# Substitutions in an antibody Fv against a putative gamma-glutamylcyclotransferase

The target is a bacterial putative gamma-glutamylcyclotransferase.

Target sequence: MVVNKLFVYGSLCPGCPNEHILSDIGEGVWENASVTGVLHQNGWAAKIGYPAIVLDKNGDKVYGYVFICDNLATNWHKLDKFEGEEYKRELTTAELKNKVMVDTYIYTLKRGSD

Starting Fv, numbered sequentially along each chain: VH: QVQLQQPGAELVMPGASVKLSCKASGYTSTKDLMHWVKQRPGEGLEWIGEISIYNGKTNDNQKFKGKATLTVDKSSSTAYMQLSSLTSEDSAVYYCARENTSLGPLDYEDYWGQGTSVTVSS VL: DIQMTQSPSSLSASLGGKVTITCKASQDVMFNVAWYQHKPGKGPRLLIHYSYRLQPGIPSRFSGSGSGRDYSFSISNLEPVDIATYYCLQDWVGETFGAGTKLELK

Modelled complex:
Amino acid sequence: MVVNKLFVYGSLCPGCPNEHILSDIGEGVWENASVTGVLHQNGWAAKIGYPAIVLDKNGDKVYGYVFICDNLATNWHKLDKFEGEEYKRELTTAELKNKVMVDTYIYTLKRGSD
Amino acid sequence: QVQLQQPGAELVMPGASVKLSCKASGYTSTKDLMHWVKQRPGEGLEWIGEISIYNGKTNDNQKFKGKATLTVDKSSSTAYMQLSSLTSEDSAVYYCARENTSLGPLDYEDYWGQGTSVTVSS
Amino acid sequence: DIQMTQSPSSLSASLGGKVTITCKASQDVMFNVAWYQHKPGKGPRLLIHYSYRLQPGIPSRFSGSGSGRDYSFSISNLEPVDIATYYCLQDWVGETFGAGTKLELK
Repeated sequence: MVVNKLFVYGSLCPGCPNEHILSDIGEGVWENASVTGVLHQNGWAAKIGYPAIVLDKNGDKVYGYVFICDNLATNWHKLDKFEGEEYKRELTTAELKNKVMVDTYIYTLKRGSD
Repeated sequence: QVQLQQPGAELVMPGASVKLSCKASGYTSTKDLMHWVKQRPGEGLEWIGEISIYNGKTNDNQKFKGKATLTVDKSSSTAYMQLSSLTSEDSAVYYCARENTSLGPLDYEDYWGQGTSVTVSS
Repeated sequence: DIQMTQSPSSLSASLGGKVTITCKASQDVMFNVAWYQHKPGKGPRLLIHYSYRLQPGIPSRFSGSGSGRDYSFSISNLEPVDIATYYCLQDWVGETFGAGTKLELK
């Protein structure tokens, strides 16, 4: 099963400083979306422009965008390198603006003893 | 071309409920959102909430929790808003607006009804 | 909830002139600001979305800009048809209208 979707809310978003990292992968489609979790206001990656979300079923909606592009399948390594060692790529579900749920990848803060 | 039809006026008693309708014609997509907006005489626009035509899920302004209930009837292409426990504060024009969510965040489109004037007798 | 503080509440300007209306959001809304024109007896009309993007058919004398929390809307070369009340709207988290700006011509 291939998920060619990435949820973003920080510098990778449309109109934001690092949008070009996604647009260089390919022509994709953007959708307004939300995930459920906790947004860390003081995470160090957030201070340098990276997302700082921890997924949490009991958290709040974190609003952002889903980028949909078939070329993600061959470019995850580039994005993993961009996000860095503090982040992991994991699957979650996002709620689109029309309230449809889709599977998407998201970069989240690593937790525990790495 | 999408058009939204709303009744022009409703006269209601305090303490009662009223169910306002918004019927779409030229309706071609169940992926749209239907919004409801309140405007009291001499005041600005106030968002009440939205409902997905696809699955009936809502996102409501917290201020209207317990006051407004949004539903859809796909078979008649009609969205509804029920206002409960009416008071004079509920006397207002109520608009419905349909948002096309198939265009993505950078290409937004909507259509508005002409509004229903609700008068709660004093 | 996100608050939208719209200024000014009213404007009086001359034909052919220019006006600017501002909205300040209580938090970053990521360009998700729209501007509406509202005339009595009609539904609101969308002019601009995503901070700066004109709707099809809207004259280029209407413009919008801004980012983060601070957004602006301008009308140049004012015409009598522009007499209306104007609202900003954030649609990032739910929806919130500004209080509105009533535009009148001198």

Every effect reported here reflects how a predicted interface is rated, so structures and outcomes alike are computed, not measured.

## Heavy Leu33Val + Tyr54Phe + Asn59Pro

Predicted binding is much weaker than for the starting design. Before the change, heavy Leu33 in CDR-H1 rests against target Lys97 and Asn98, while in CDR-H2 heavy Tyr54 meets target Val100 and heavy Asn59 grazes target Lys99.

The mutant has no reliable pose, so its contacts are unknown. Valine shortens the reach, phenylalanine lacks the hydroxyl and proline constrains the backbone; any of these could be responsible.

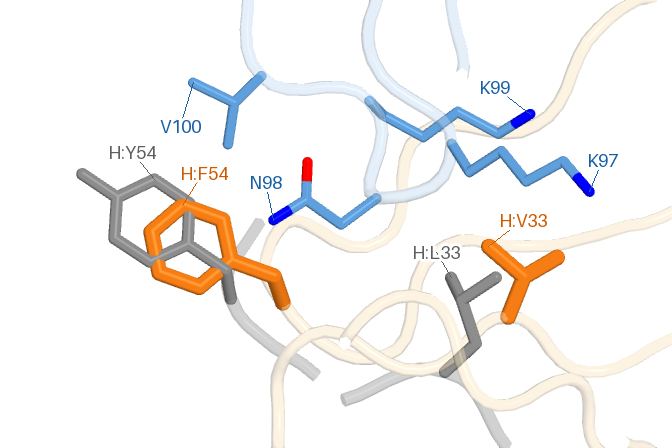
Heavy Leu33Val and Tyr54Phe beside target Lys97 to Val100, with old side chains gray, new ones orange and target residues blue. Throughout, dashed lines are the polar contacts of just the one model drawn; the text counts only contacts that most of the models share.

## Heavy Lys31Asn + Thr101Asn + light Phe31Leu

The calculation strongly disfavors this mutant. In the starting design, heavy Thr101 in CDR-H3 lies against target Asn98, which heavy Lys31 only brushes, and light Phe31 in CDR-L1 covers target Gly15.

Glycine leaves its backbone accessible, which may suit a flat ring better than leucine, but the mutant cannot be placed well enough to check. The starting design remains the running best.

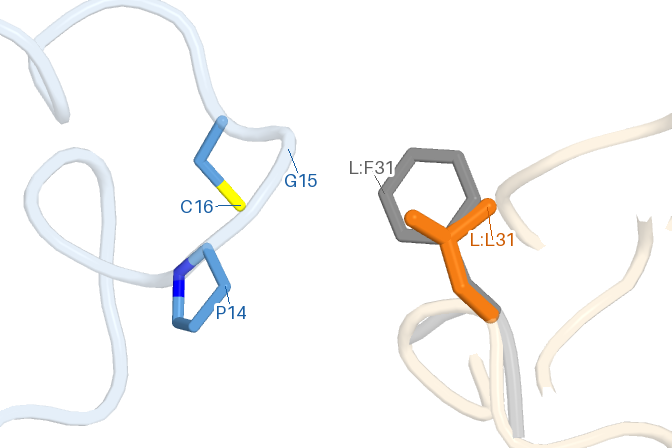
Light Phe31Leu, laid onto the earlier design's pose, near target Pro14, Gly15 and Cys16.

## Heavy Ile53Pro

Computed binding goes up, and this mutant becomes the running best. Neither isoleucine nor proline at this CDR-H2 position holds a steady contact with the target. The gains appear at light Tyr50, which now leans on target Pro14 and Tyr65 and hydrogen-bonds to the latter. Proline may stiffen its loop and shift how the whole Fv sits.

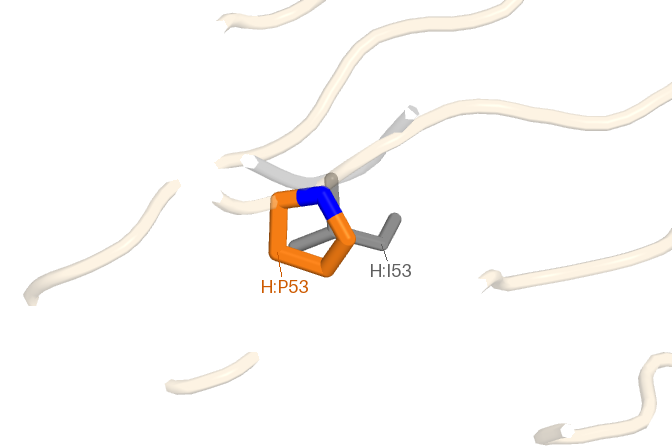
Heavy Ile53Pro, with no target residue close enough to be drawn.

## Heavy Gly104Ser + Leu106Ile + light Tyr50Asn

The modelled interaction gets far weaker, so the running best stands. In its CDR-H3, heavy Gly104 skims target Trp30 and heavy Leu106 meets target Pro14. Light Tyr50 in CDR-L2 lies against target Pro14 and Tyr65, hydrogen-bonding to the Pro14 backbone and to Tyr65.

Asparagine is probably too short to combine these roles. The mutant has no dependable pose, however, and either heavy substitution may contribute.

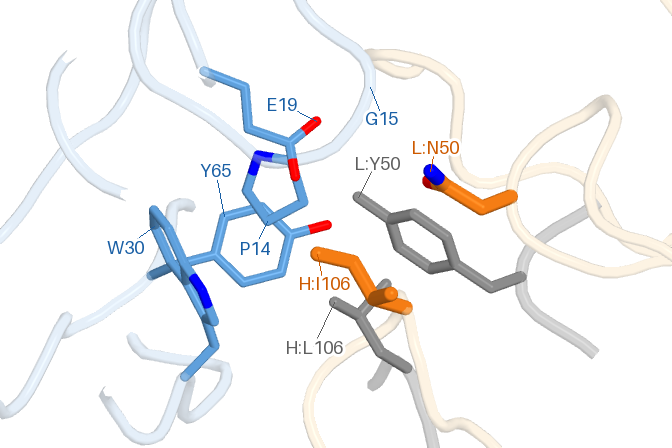
Light Tyr50Asn and heavy Leu106Ile near target Pro14, Gly15, Trp30 and Tyr65.

## Heavy Pro105Leu + light Phe31His + Gly94Ser

This mutant is computed to be favorable, and all three substitutions carry forward. Heavy Pro105 sits against target Trp30, Glu31, Asn32 and Tyr65. Leucine keeps the aromatic contacts and adds a backbone-to-backbone hydrogen bond with target Trp30, plausibly because it has the amide hydrogen that proline lacks.

Light His31 keeps a ring against target Gly15 and adds a hydrogen bond to its backbone. Light position 94 has no steady contact before or after. Either new bond could account for the gain.

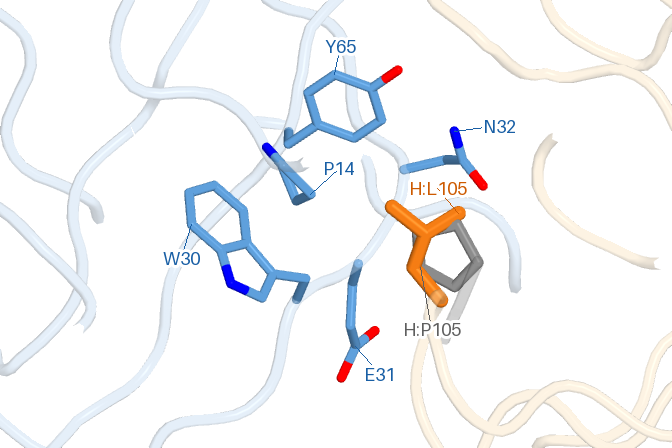
Heavy Pro105Leu among target Pro14, Trp30, Glu31, Asn32 and Tyr65.

## Heavy Leu103Lys + Tyr108Lys

Predicted binding is stronger, and both CDR-H3 lysines join the running best. Their own contacts explain little: heavy position 103 gains a faint touch on target Val29, and heavy position 108 loses one on target Lys97.

Elsewhere, heavy Lys31 gains a salt bridge with target Glu31, and heavy Asn55 and the heavy Thr30 backbone gain hydrogen bonds to target Asn98. Heavy Glu50 loses its salt bridge with target Lys99, and heavy Ser52 its bond to the target Asn98 backbone. The benefit may come from this rearrangement.

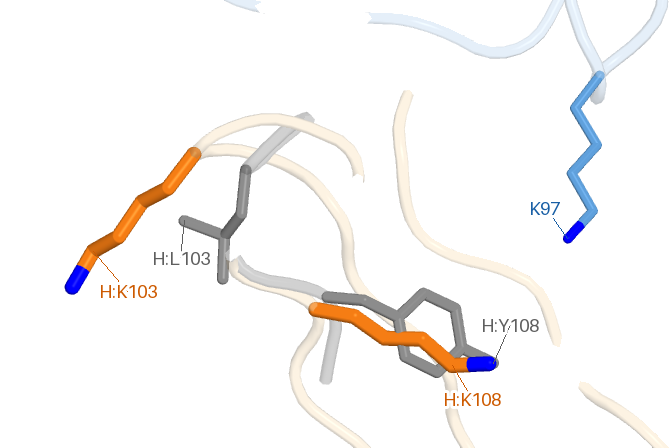
Heavy Tyr108Lys and Leu103Lys with target Lys97.

## Heavy Leu105Val + Leu106Pro

Computed binding goes down sharply, and neither substitution is kept. In the running best, heavy Leu105 spans target Trp30, Glu31, Asn32 and Tyr65. Valine retains the backbone hydrogen bond but reaches only the aromatic residues. Proline gives up the contacts of heavy Leu106 with target Pro14 and Trp30.

Light His31 and Tyr50 also lose packing against target Gly15 and Pro14, respectively, and the returning salt bridge from heavy Glu50 to target Lys99 does not compensate. This patch seems to need leucine's reach at one or both positions.

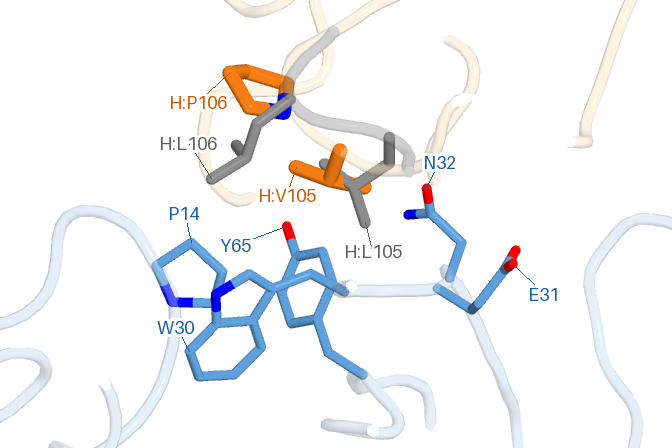
Heavy Leu105Val and Leu106Pro beside target Pro14, Trp30, Glu31, Asn32 and Tyr65.

## Heavy Lys57Leu + light Ser51Ala + Glu95Arg

The calculation favors this mutant, making it the running best. Heavy position 57 in CDR-H2 lies against target Lys99 as either lysine or leucine. Leucine may suit the hydrocarbon stem of that target side chain while avoiding like-charge repulsion.

Light position 51 has no steady contact in either form, light Arg95 drops a marginal contact with target Lys97, and light His31 loses its hydrogen bond to target Gly15. No single substitution can be credited.

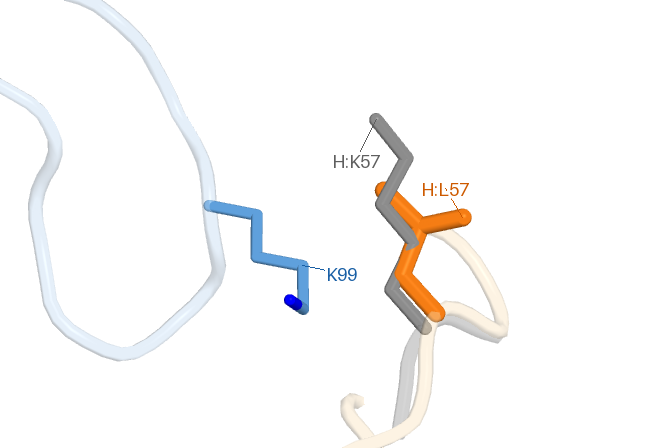
Heavy Lys57Leu next to target Lys99.

## Heavy Lys31Tyr + light Met30Phe + Tyr50Trp

This combination is computed to be highly unfavorable and is dropped. Heavy Tyr31 still touches target Glu31 but cannot form lysine's salt bridge. Light Phe30 keeps the backbone hydrogen bond to target Tyr65 but loses methionine's contact with target Cys13.

Light Trp50 still covers target Pro14 and Tyr65, without tyrosine's hydrogen bonds. Aromatic bulk appears to be a poor replacement for these specific interactions.

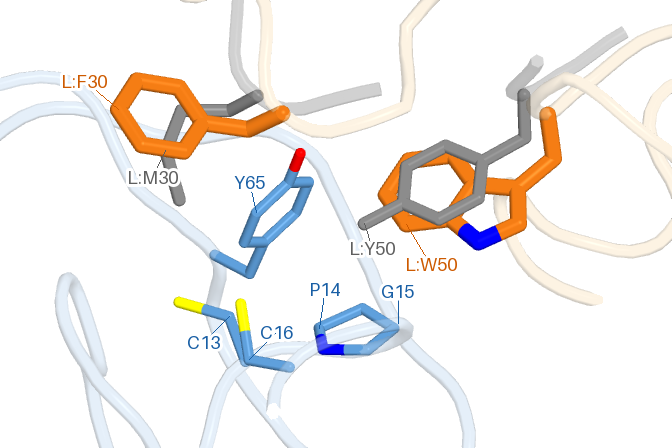
Light Tyr50Trp and Met30Phe beside target Cys13 to Cys16 and Tyr65.

## Heavy Thr101Asn + light Tyr50Ile + Tyr52Ser

The modelled interaction gets weaker, leaving the running best unchanged. None of the new residues holds a steady target contact. Heavy Thr101 only grazes target Glu31, as light Tyr52 does target Pro14 and Gly15, so the likelier cost is the lost grip of light Tyr50 on target Pro14 and Tyr65. Heavy Leu105 also slips from target Glu31, and heavy Leu106 from target Pro14.

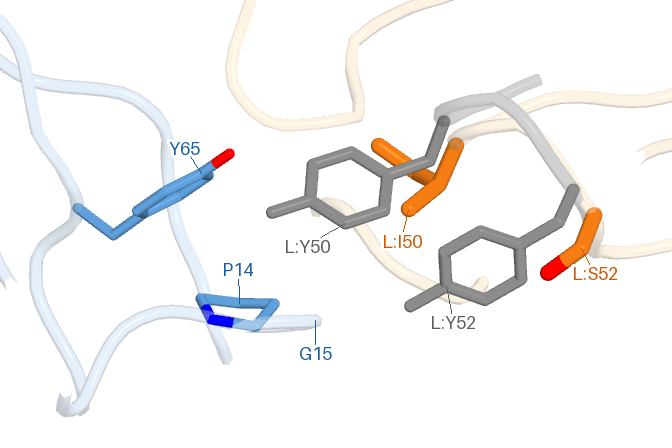
Light Tyr50Ile and Tyr52Ser near target Pro14, Gly15 and Tyr65.

## Heavy Leu57Asn + Gly104Lys

Predicted binding is far weaker, and the mutant is set aside. Heavy Asn57 still meets target Lys99, though with a more polar surface. Heavy Lys104 presses against target Val29, where glycine only skims target Val29 and Trp30.

Heavy Lys31 loses its salt bridge, and heavy Leu105 leaves target Glu31 and Asn32, suggesting that the added bulk displaces CDR-H3. A salt bridge gained between light Asp91 and target Lys97 does not offset this.

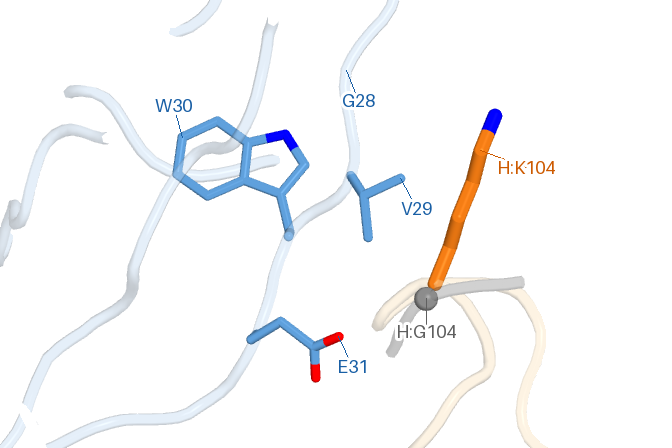
Heavy Gly104Lys alongside target Gly28 to Glu31.

## Heavy Asn55Gln + Leu105Thr + light Val93Trp

This mutant is strongly disfavored by the calculation and is not kept. Heavy Gln55 loses asparagine's hydrogen bond to the target Asn98 backbone. Heavy Thr105 retains the backbone pairing with target Trp30 but trades leucine's packing for hydrogen bonds to target Trp30 and Asn32.

In CDR-L3, light Trp93 extends beyond valine's partner, target Tyr63, to target Ala33, Ser34, Leu96 and Lys97. Meanwhile heavy Leu33 parts from target Asn98, and heavy Tyr54 from target Val100. The new contacts seem to be worth less than those displaced.

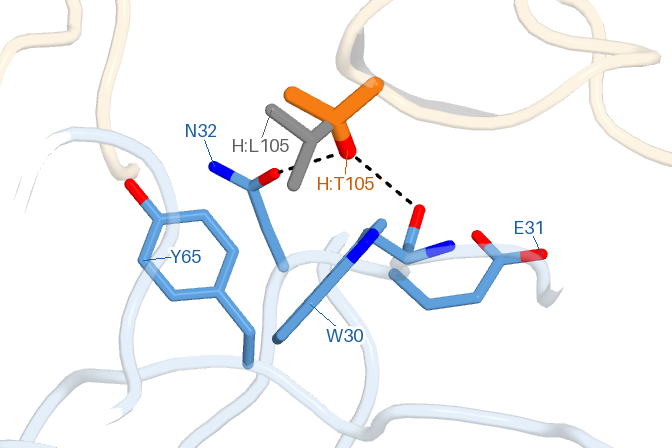
Heavy Leu105Thr with target Trp30, Glu31, Asn32 and Tyr65.

## Heavy Leu57Glu + light His31Val + Val93Arg

Computed binding drops steeply, so the running best stays. There, heavy Leu57 contacts target Lys99, light His31 covers target Gly15, and light Val93 meets target Tyr63.

Glutamate could in principle pair with target Lys99, but the mutant yields no trustworthy pose. Placing charges at nonpolar contacts may be costly, as may removing the ring beside target Gly15.

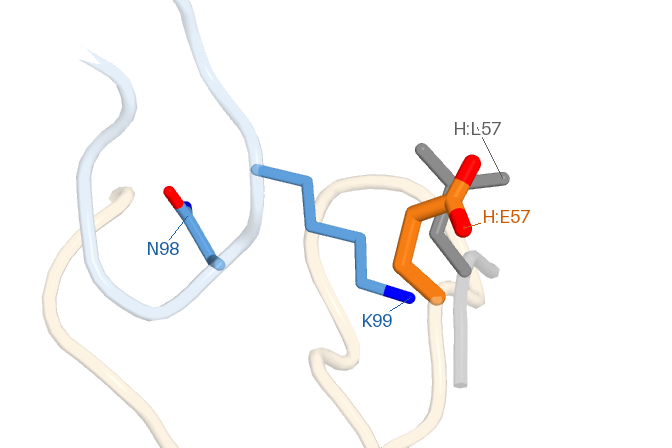
Heavy Leu57Glu near target Asn98 and Lys99.

## Heavy Ser52Ala + Leu106Ile + light Tyr52Leu

The modelled interaction becomes much weaker, and nothing carries forward. Heavy Ala52 sits more firmly against target Asn98 than serine does, light Leu52 loses faint contacts with target Pro14 and Gly15, and light Asp91 gains a salt bridge with target Lys97.

The clearest loss is at heavy position 106: leucine lies against target Pro14 and Trp30, whereas isoleucine merely brushes the tryptophan. Branching next to the backbone may fit poorly here, although this substitution is never tested alone.

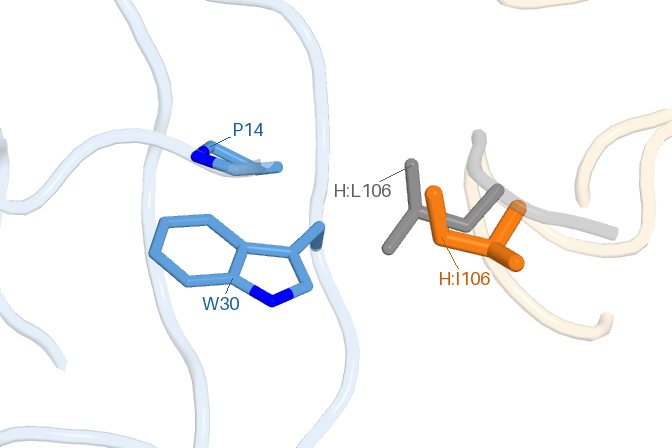
Heavy Leu106Ile beside target Pro14 and Trp30.

## The resulting design and what the target wants

The overall best carries heavy Ile53Pro + Lys57Leu + Leu103Lys + Pro105Leu + Tyr108Lys and light Phe31His + Ser51Ala + Gly94Ser + Glu95Arg. Its predicted binding is much stronger than that of the start, and its interface is modelled with confidence.

Final Fv: VH: QVQLQQPGAELVMPGASVKLSCKASGYTSTKDLMHWVKQRPGEGLEWIGEISPYNGLTNDNQKFKGKATLTVDKSSSTAYMQLSSLTSEDSAVYYCARENTSKGLLDKEDYWGQGTSVTVSS VL: DIQMTQSPSSLSASLGGKVTITCKASQDVMHNVAWYQHKPGKGPRLLIHYAYRLQPGIPSRFSGSGSGRDYSFSISNLEPVDIATYYCLQDWVSRTFGAGTKLELK

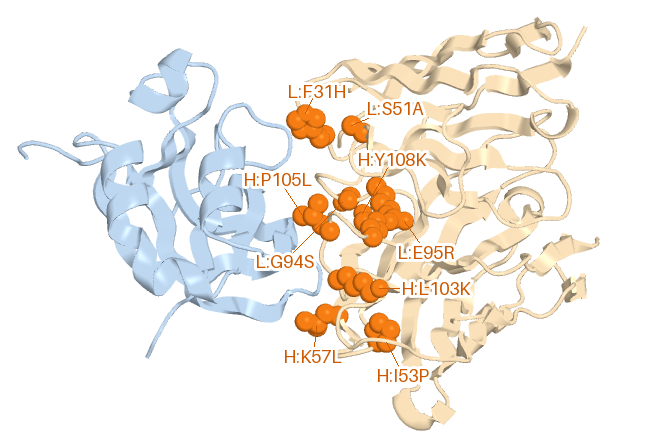
The whole final complex, with the target pale blue, the binder pale orange and side chains that differ from the start as orange spheres.

The predictions favor leucines at heavy 105 and 106 against the surface formed by target Pro14, Trp30 and Tyr65, with a backbone hydrogen bond from heavy 105 to target Trp30. Beside them, they favor tyrosine at light 50 for both packing and hydrogen bonding, a ring at light 31 over target Gly15, and methionine at light 30 against target Cys13. Light Asn32 hydrogen-bonds to target Asn32 and Tyr65, while light Trp92 and Val93 cover the strand around target Tyr63.

Along target Lys97 to Val100, the favored arrangement is packing from heavy Leu33, Tyr54 and Leu57, with hydrogen bonds from heavy Asn55 and the light Asp91 backbone. Heavy Lys31 supplies a positive charge for target Glu31. Heavy Pro53, the only substitution tested alone, helps without a steady target contact.

The predictions disfavor mutants that replace light Tyr50, put beta-branched residues at heavy 105 or 106, enlarge heavy Gly104, or place large side chains at light 93, although each of these comes with other substitutions. Extra hydrogen bonds or salt bridges do not rescue predicted binding in mutants that give up the CDR-H3 leucine packing.